User: An arginine lodged in a run of isoleucines marks this site on bacterial large ribosomal subunit protein uL23. How does the antibody Fv below meet it?

Target: MMTAQEIIIRPIITEKSNMAVAEGKYTFEVAKEASKTEVKKAVEQLFNVKVVSVNTVSMPGKQKRMGVHTGKTPDWKKAIVKIDTNPSEETYLQKGGKSTTTNKKYNTEIADFNPQV

Starting Fv: VH: EVQLVESGGGLVQPGGSLRLSCAASGFTFSLYDMNWVRQAPGKGLEWVGEIRPYANRGTTHYAESVKGRFTISRDDSKNSLYLQMNSLKTEDTAVYYCAREVMIERPGDKLVYIIDPWGQGTTVTVSS VL: DIVMTQTPLSLSVTPGQPASISCKSSQSLVGEYYANQLNWVLQKPGQSPQRLIYEASNRYSGVPDRFSGSGSGTDFTLKISRVEAEDVGVYYCMQLLSFLTFGQGTKLEIK

Here is the predicted structure of the unmutated complex.
Amino acid sequence: MMTAQEIIIRPIITEKSNMAVAEGKYTFEVAKEASKTEVKKAVEQLFNVKVVSVNTVSMPGKQKRMGVHTGKTPDWKKAIVKIDTNPSEETYLQKGGKSTTTNKKYNTEIADFNPQV
Amino acid sequence: EVQLVESGGGLVQPGGSLRLSCAASGFTFSLYDMNWVRQAPGKGLEWVGEIRPYANRGTTHYAESVKGRFTISRDDSKNSLYLQMNSLKTEDTAVYYCAREVMIERPGDKLVYIIDPWGQGTTVTVSS
Amino acid sequence: DIVMTQTPLSLSVTPGQPASISCKSSQSLVGEYYANQLNWVLQKPGQSPQRLIYEASNRYSGVPDRFSGSGSGTDFTLKISRVEAEDVGVYYCMQLLSFLTFGQGTKLEIK
Repeated sequence: MMTAQEIIIRPIITEKSNMAVAEGKYTFEVAKEASKTEVKKAVEQLFNVKVVSVNTVSMPGKQKRMGVHTGKTPDWKKAIVKIDTNPSEETYLQKGGKSTTTNKKYNTEIADFNPQV
Repeated sequence: EVQLVESGGGLVQPGGSLRLSCAASGFTFSLYDMNWVRQAPGKGLEWVGEIRPYANRGTTHYAESVKGRFTISRDDSKNSLYLQMNSLKTEDTAVYYCAREVMIERPGDKLVYIIDPWGQGTTVTVSS
Repeated sequence: DIVMTQTPLSLSVTPGQPASISCKSSQSLVGEYYANQLNWVLQKPGQSPQRLIYEASNRYSGVPDRFSGSGSGTDFTLKISRVEAEDVGVYYCMQLLSFLTFGQGTKLEIK
């Protein structure tokens, strides 16, 4: 079983003019064998956010020169993660028909995605 | 605020050892490739080596001029990058910078890699 | 390793006049999955390097528009349309398509 730190390899930063971050979408390089469910749990654990959806894209490795020969890094997986930027209160019913509202405190953004490019 | 602060530089005799540190703050350190770059007095910038993120098990690569003598390590729990320098030579005299590598996605799923930020540097002098 | 070659290595410019710096890579910095992997940095006297341009032509936030980059593949140029006193320092091209390598640097001075 992979830990969250083994699943999320590194962030892929989008330029600030890209509306994806404003819409709560964040992109990561993730472990090739990680499922969408594993990515969701890992992102929620690492960043304390509520994940709405995960989409994955298989990516070929980048070209990289090693020694005197051209090499290629291993293939990898890109995950596009949408978070809930306005998490609603969680509500559950108590015995007797009354509802009880609890509010888990989720972050509404992932700060590592605000580089000044 | 993203910051990198090097320390541990100083005067050391040839054949000696020194350990440099780079304290990172303002970002999730374990998720980034880190590089050491040096600059000898009056000379240009020279790459020393890199260490990959935790998920890549901290794989390292080195410039040929330092391979076998220098070791890069990281302690992600302390947000710290290290450069262990052994068997120092006078030509290792330089200012040493740590630098964060960032992967950026451009339109059309094109990738670009940048350095952001650079640290302030720490000076190593190898002299008798 | 990808070798980066800068010309000229030194440049002396009258204030208000243009300056141009060439950088050539030993291999193409464009590919199917990566865009012109060429960065420019400036090292002012007594300071650490600071970012100027990425992807050959994109200025970082806060970089004056008198700086412009161009080129593709193996041949790249940094231009300063009107040199000012604050522009003095050493300019490096660099790439991260493979292991990080730098050009030799171009020292810009005011005459």

Advisor: Target Arg10 forms a salt bridge with heavy Asp33, while heavy CDR3 pairs its backbone with target Ile13. Numbering is sequential along each chain. All structures and binding changes here are computed predictions, unconfirmed by measurement.

User: What happens with heavy Ile104Phe and heavy Asp109Trp?

Advisor: This mutant ranks far lower than the start. Heavy Ile104 originally rests on target Ile13, and heavy Asp109 pairs with target Lys78. Added bulk or lost charge could matter, but the mutant has no reliable pose to inspect.

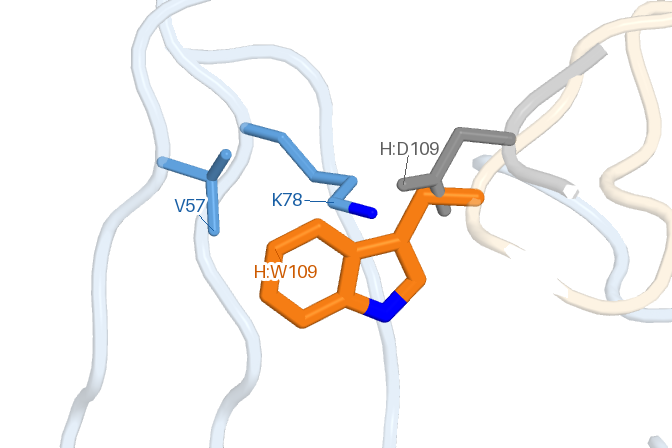
Heavy Asp109Trp, with the old side chain gray, the new one orange, and target Val57 and Lys78 blue. The close-ups each come from a single predicted structure, whose polar contacts are dashed; the text follows the consensus of the predictions, so the two can differ.

User: And heavy Asn56Tyr with light Phe99Leu?

Advisor: It is predicted to bind better and becomes the running best. Heavy Asn56 only grazes target Ile9, whereas tyrosine lies against it and hydrogen-bonds to target Glu29. That may outweigh the packing on target Lys64 lost with light Phe99, though neither swap is isolated.

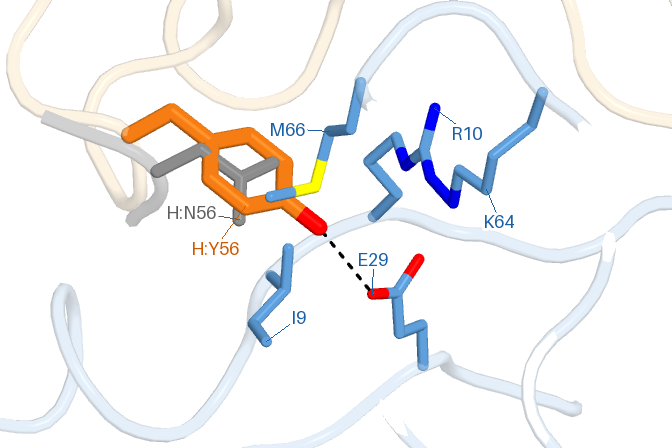
Heavy Asn56Tyr with target Ile9, Arg10 and Glu29.

User: What about heavy Leu31Ile and heavy Glu105Tyr?

Advisor: They are predicted to destabilize the complex greatly. Heavy Leu31 nestles against target Ile8, Pro11 and Phe47, where isoleucine's earlier branching might fit poorly. Heavy Glu105 bonds to the backbone of target Ile13 and pairs with target Lys78. Without a dependable model of the mutant, the cause stays open.

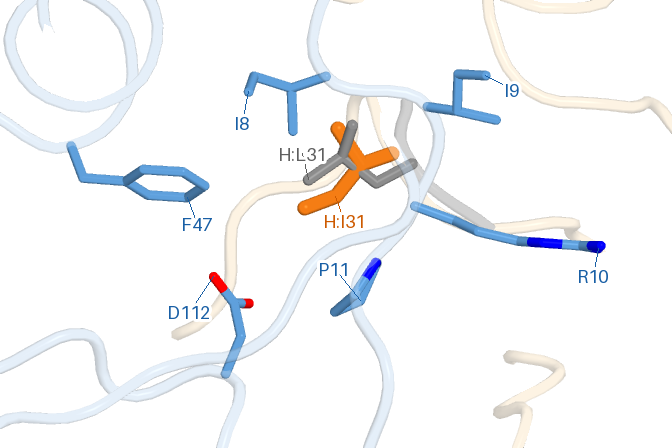
Heavy Leu31Ile with target Ile8, Pro11 and Phe47.

User: How do heavy Glu105Met, light Leu97Tyr and light Ser98Asp fare?

Advisor: The mutant ranks higher, and all three carry forward. Methionine gives up the salt bridge to target Lys78 but packs against target Met59, Trp76 and Lys78, suggesting that a flexible, nonpolar chain suits this patch. Its backbone now bonds to target Glu15 as well as Ile13. Light Asp98 adds a hydrogen bond from its backbone to target Arg65, while light Tyr97, like the leucine, makes little contact.

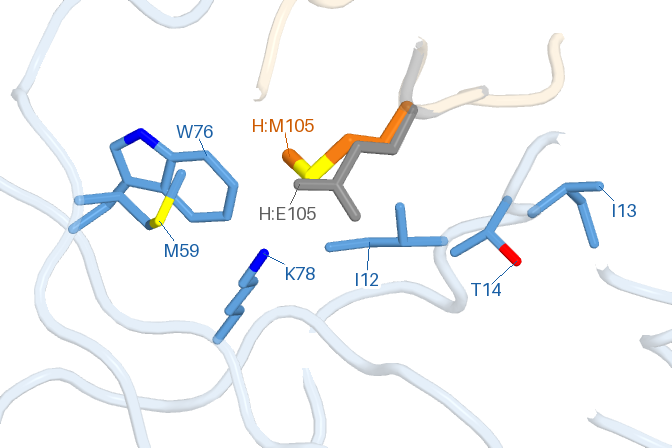
Heavy Glu105Met with target Ile13, Met59, Trp76 and Lys78.

User: And heavy Gly58Tyr with light Tyr60Phe?

Advisor: This one is predicted to bind far worse. Light Tyr60 leans on target Val117, but phenylalanine merely brushes target Gln116. Heavy position 58 has no consistent contact either way, so any effect there is probably indirect. Elsewhere, heavy Pro53 leaves target Arg10 and heavy Leu111 leaves target Trp76.

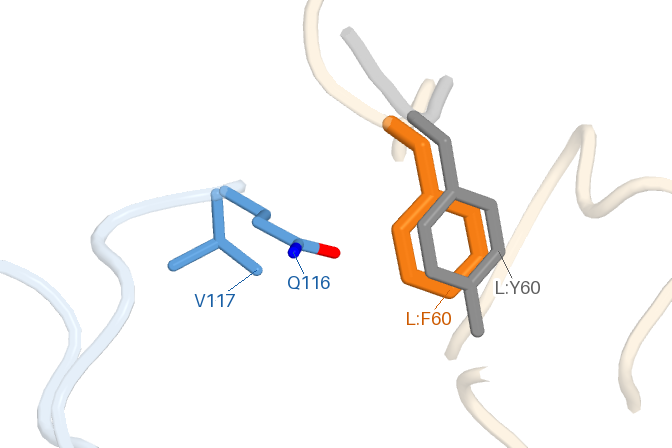
Light Tyr60Phe with target Gln116 and Val117.

User: What of heavy Pro53Ile, heavy Ala55Ser and light Tyr33Gln?

Advisor: They rank far below the running best. Both heavy positions keep their contacts, and the isoleucine also reaches target Ile9. Light Gln33 retains target Lys62 but loses target Pro60, perhaps for want of a ring to lay against proline. Packing on target Gln5, Trp76 and Asp112 is also lost elsewhere, so no single swap takes the blame.

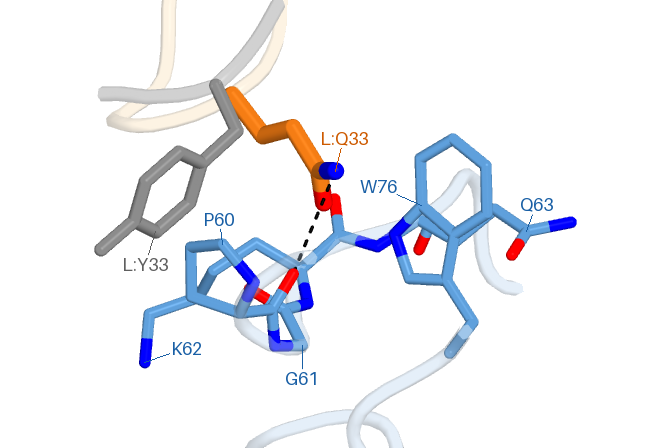
Light Tyr33Gln with target Pro60, Lys62 and Trp76.

User: What happens with heavy Tyr56Asp, light Tyr34Lys and light Asp98Thr?

Advisor: Together they are predicted to stabilize the complex, giving a new running best. Heavy Asp56 stays against target Ile9 and trades the hydrogen bond with target Glu29 for a salt bridge with target Arg10. Light Lys34 abandons tyrosine's contacts with target Lys62 through Lys64, and light Thr98 loses the bond to target Arg65. The new charge pair may compensate, helped by light Tyr33 reaching target Met59.

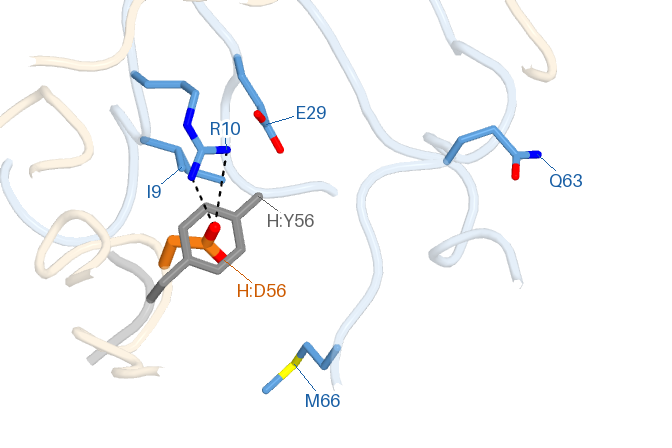
Heavy Tyr56Asp with target Ile9, Arg10 and Glu29.

User: And heavy Asp56Tyr, heavy Asp116Leu and light Lys34Tyr?

Advisor: That mutant ranks far lower. Heavy Leu116 gains packing on target Pro115 and light Tyr34 on target Lys62, but heavy Tyr56 exchanges the bridge to target Arg10 for the bond to target Glu29. Heavy Glu101 also loses its bridge to target Lys64. The added packing seems a poor trade for those charge pairs.

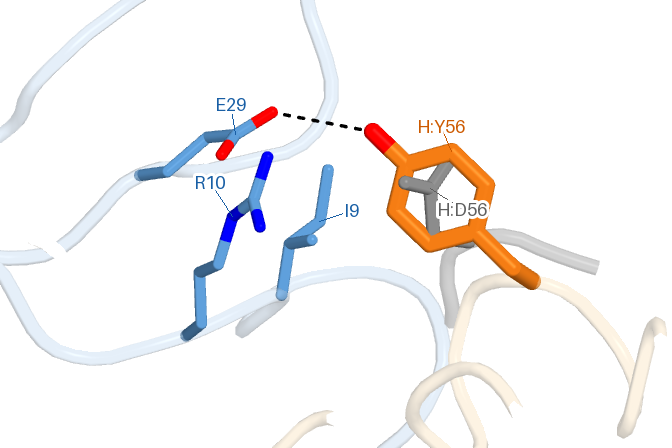
Heavy Asp56Tyr with target Ile9, Arg10 and Glu29.

User: How about heavy Ala55Lys, light Tyr33Trp and light Tyr54His?

Advisor: They are predicted to bind much worse. Heavy Ala55 fits against target Glu6 and Ile9, which the longer lysine only skims. Light Trp33 still bonds to the backbone of target Pro60 but loses target Met59 and Trp76, so a larger ring brings no closer fit. Light His54 drops the hydrogen bond to target Glu15 and scarcely reaches target Val117. Each loss could contribute.

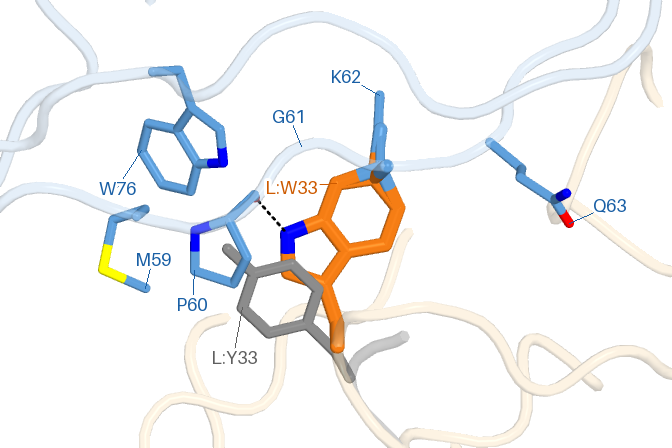
Light Tyr33Trp with target Met59, Pro60, Lys62 and Trp76.

User: What do heavy Arg106Asn and light Thr98Asp do?

Advisor: The mutant ranks about level, so the running best stands. Heavy Asn106 forfeits the salt bridge with target Glu15. Light Asp98, replacing a threonine with little contact, meets target Arg65 and bonds to the backbone of target Met66 and Gly67. Gain and loss may cancel.

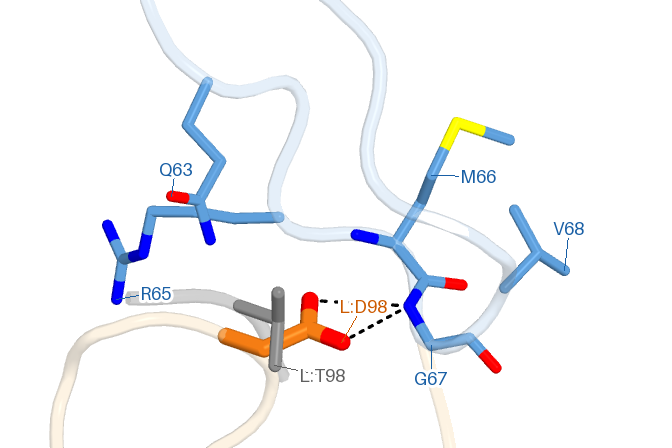
Light Thr98Asp with target Arg65, Met66 and Gly67.

User: And heavy Thr28Leu, heavy Asp56Val and light Leu99His?

Advisor: These are predicted to destabilize the complex severely. Leucine cannot copy the side-chain hydrogen bond from heavy Thr28 to target Asp112, nor can valine pair with the charge of target Arg10. Light Leu99 has no lasting contact to lose. This is inference, since the mutant's placement is uncertain.

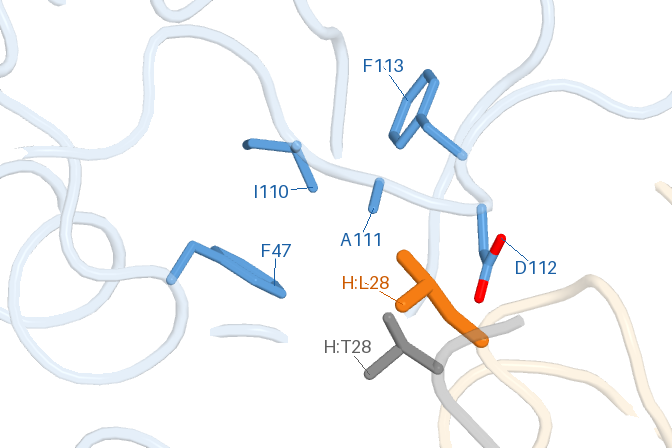
Heavy Thr28Leu with target Phe47 and Asp112.

User: What about heavy Arg106Leu with light Lys34Tyr?

Advisor: It is predicted to bind about equally well and is not kept. Heavy Leu106 still touches target Glu15, without the salt bridge. Light Tyr34 restores packing and hydrogen bonds along target Lys62 through Lys64, possibly offsetting that loss and the broken bridge from heavy Glu101 to target Lys64.

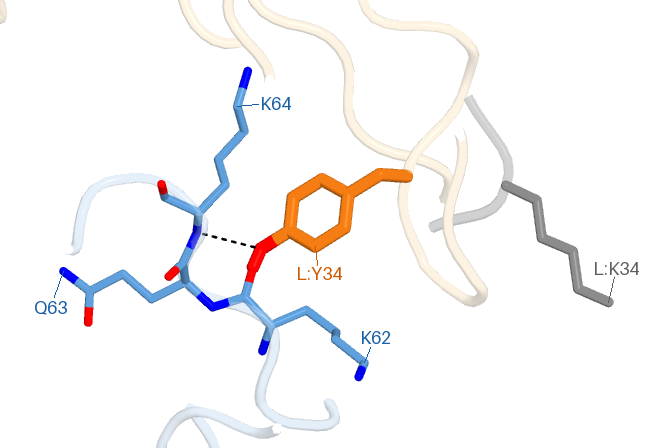
Light Lys34Tyr with target Lys62, Gln63 and Lys64, the old binder overlaid on the new pose.

User: And heavy Asp56Tyr with light Lys34Tyr?

Advisor: This pair ranks far lower. Light Tyr34 again engages target Lys62 through Lys64, while heavy Tyr56 bonds to target Glu29 and lacks the bridge to target Arg10. Because the same light swap is tolerated in the previous mutant, suspicion falls on losing heavy Asp56, although that swap never appears alone.

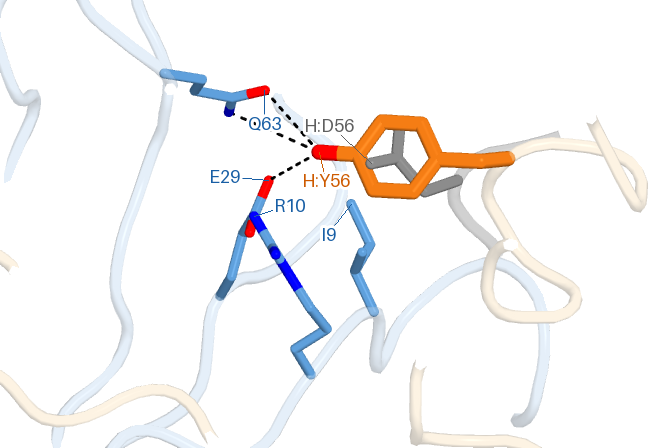
Heavy Asp56Tyr with target Ile9, Arg10, Glu29 and Gln63.

User: How do heavy Ala55Tyr, heavy Asp109Trp and heavy Asp116Asn fare?

Advisor: The mutant is predicted to bind far worse. Tyrosine may crowd alanine's spot against target Glu6 and Ile9. In the running best, heavy Asp109 hardly meets target Lys78 and heavy Asp116 has no regular contact. No trustworthy pose emerges, so contacts cannot settle the cause.

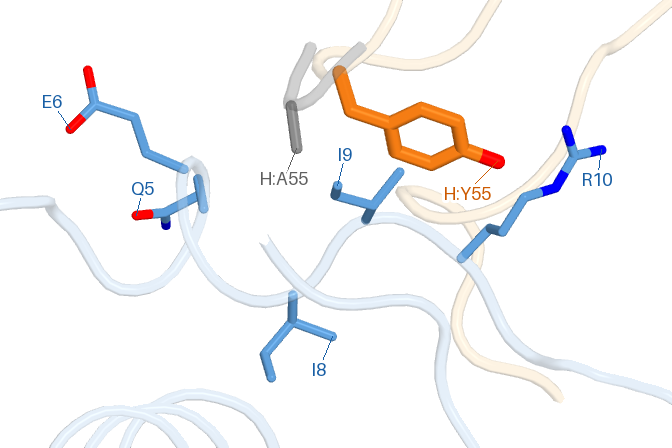
Heavy Ala55Tyr with target Gln5, Glu6 and Ile9.

User: Which design is best overall?

Advisor: The one carrying heavy Asn56Asp and Glu105Met with light Tyr34Lys, Leu97Tyr, Ser98Thr and Phe99Leu. It ranks far higher than the start, and its interface is confidently modelled.

Final Fv: VH: EVQLVESGGGLVQPGGSLRLSCAASGFTFSLYDMNWVRQAPGKGLEWVGEIRPYADRGTTHYAESVKGRFTISRDDSKNSLYLQMNSLKTEDTAVYYCAREVMIMRPGDKLVYIIDPWGQGTTVTVSS VL: DIVMTQTPLSLSVTPGQPASISCKSSQSLVGEYKANQLNWVLQKPGQSPQRLIYEASNRYSGVPDRFSGSGSGTDFTLKISRVEAEDVGVYYCMQLYTLLTFGQGTKLEIK

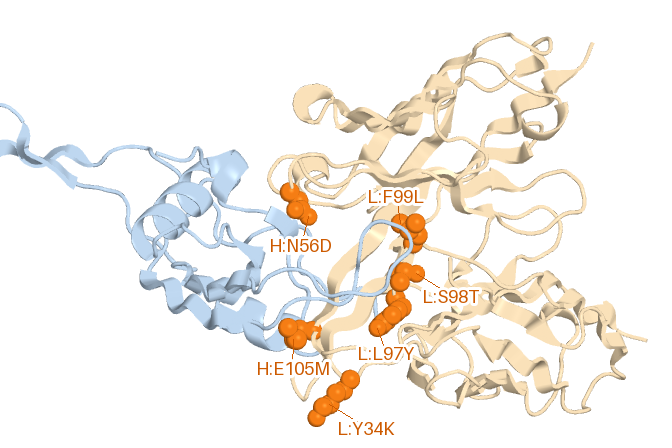
The final complex, target pale blue and binder pale orange, with side chains that differ from the start as orange spheres.

User: So what does this target want from a binder?

Advisor: The predictions favor acidic side chains at heavy 33 and 56 to meet target Arg10, with nonpolar packing nearby from heavy Leu31 and a small heavy Ala55. They favor a hydrophobic stretch at heavy Met103, Ile104 and Met105 whose backbone pairs with target Ile13 and Glu15, and a hydrogen-bonding heavy Thr28 facing target Asp112. On the light chain they favor tyrosines: at 33 against target Met59, Pro60 and Trp76, and at 54 and 60 around target Val117.

Heavy 106 and light 34 and 98 look more forgiving. Because the swaps come in groups, each preference is an inference. The lowest-ranking mutants suggest avoiding added bulk at heavy 55, 104 and 109, replacement of those light tyrosines, and loss of the negative charge at heavy 56.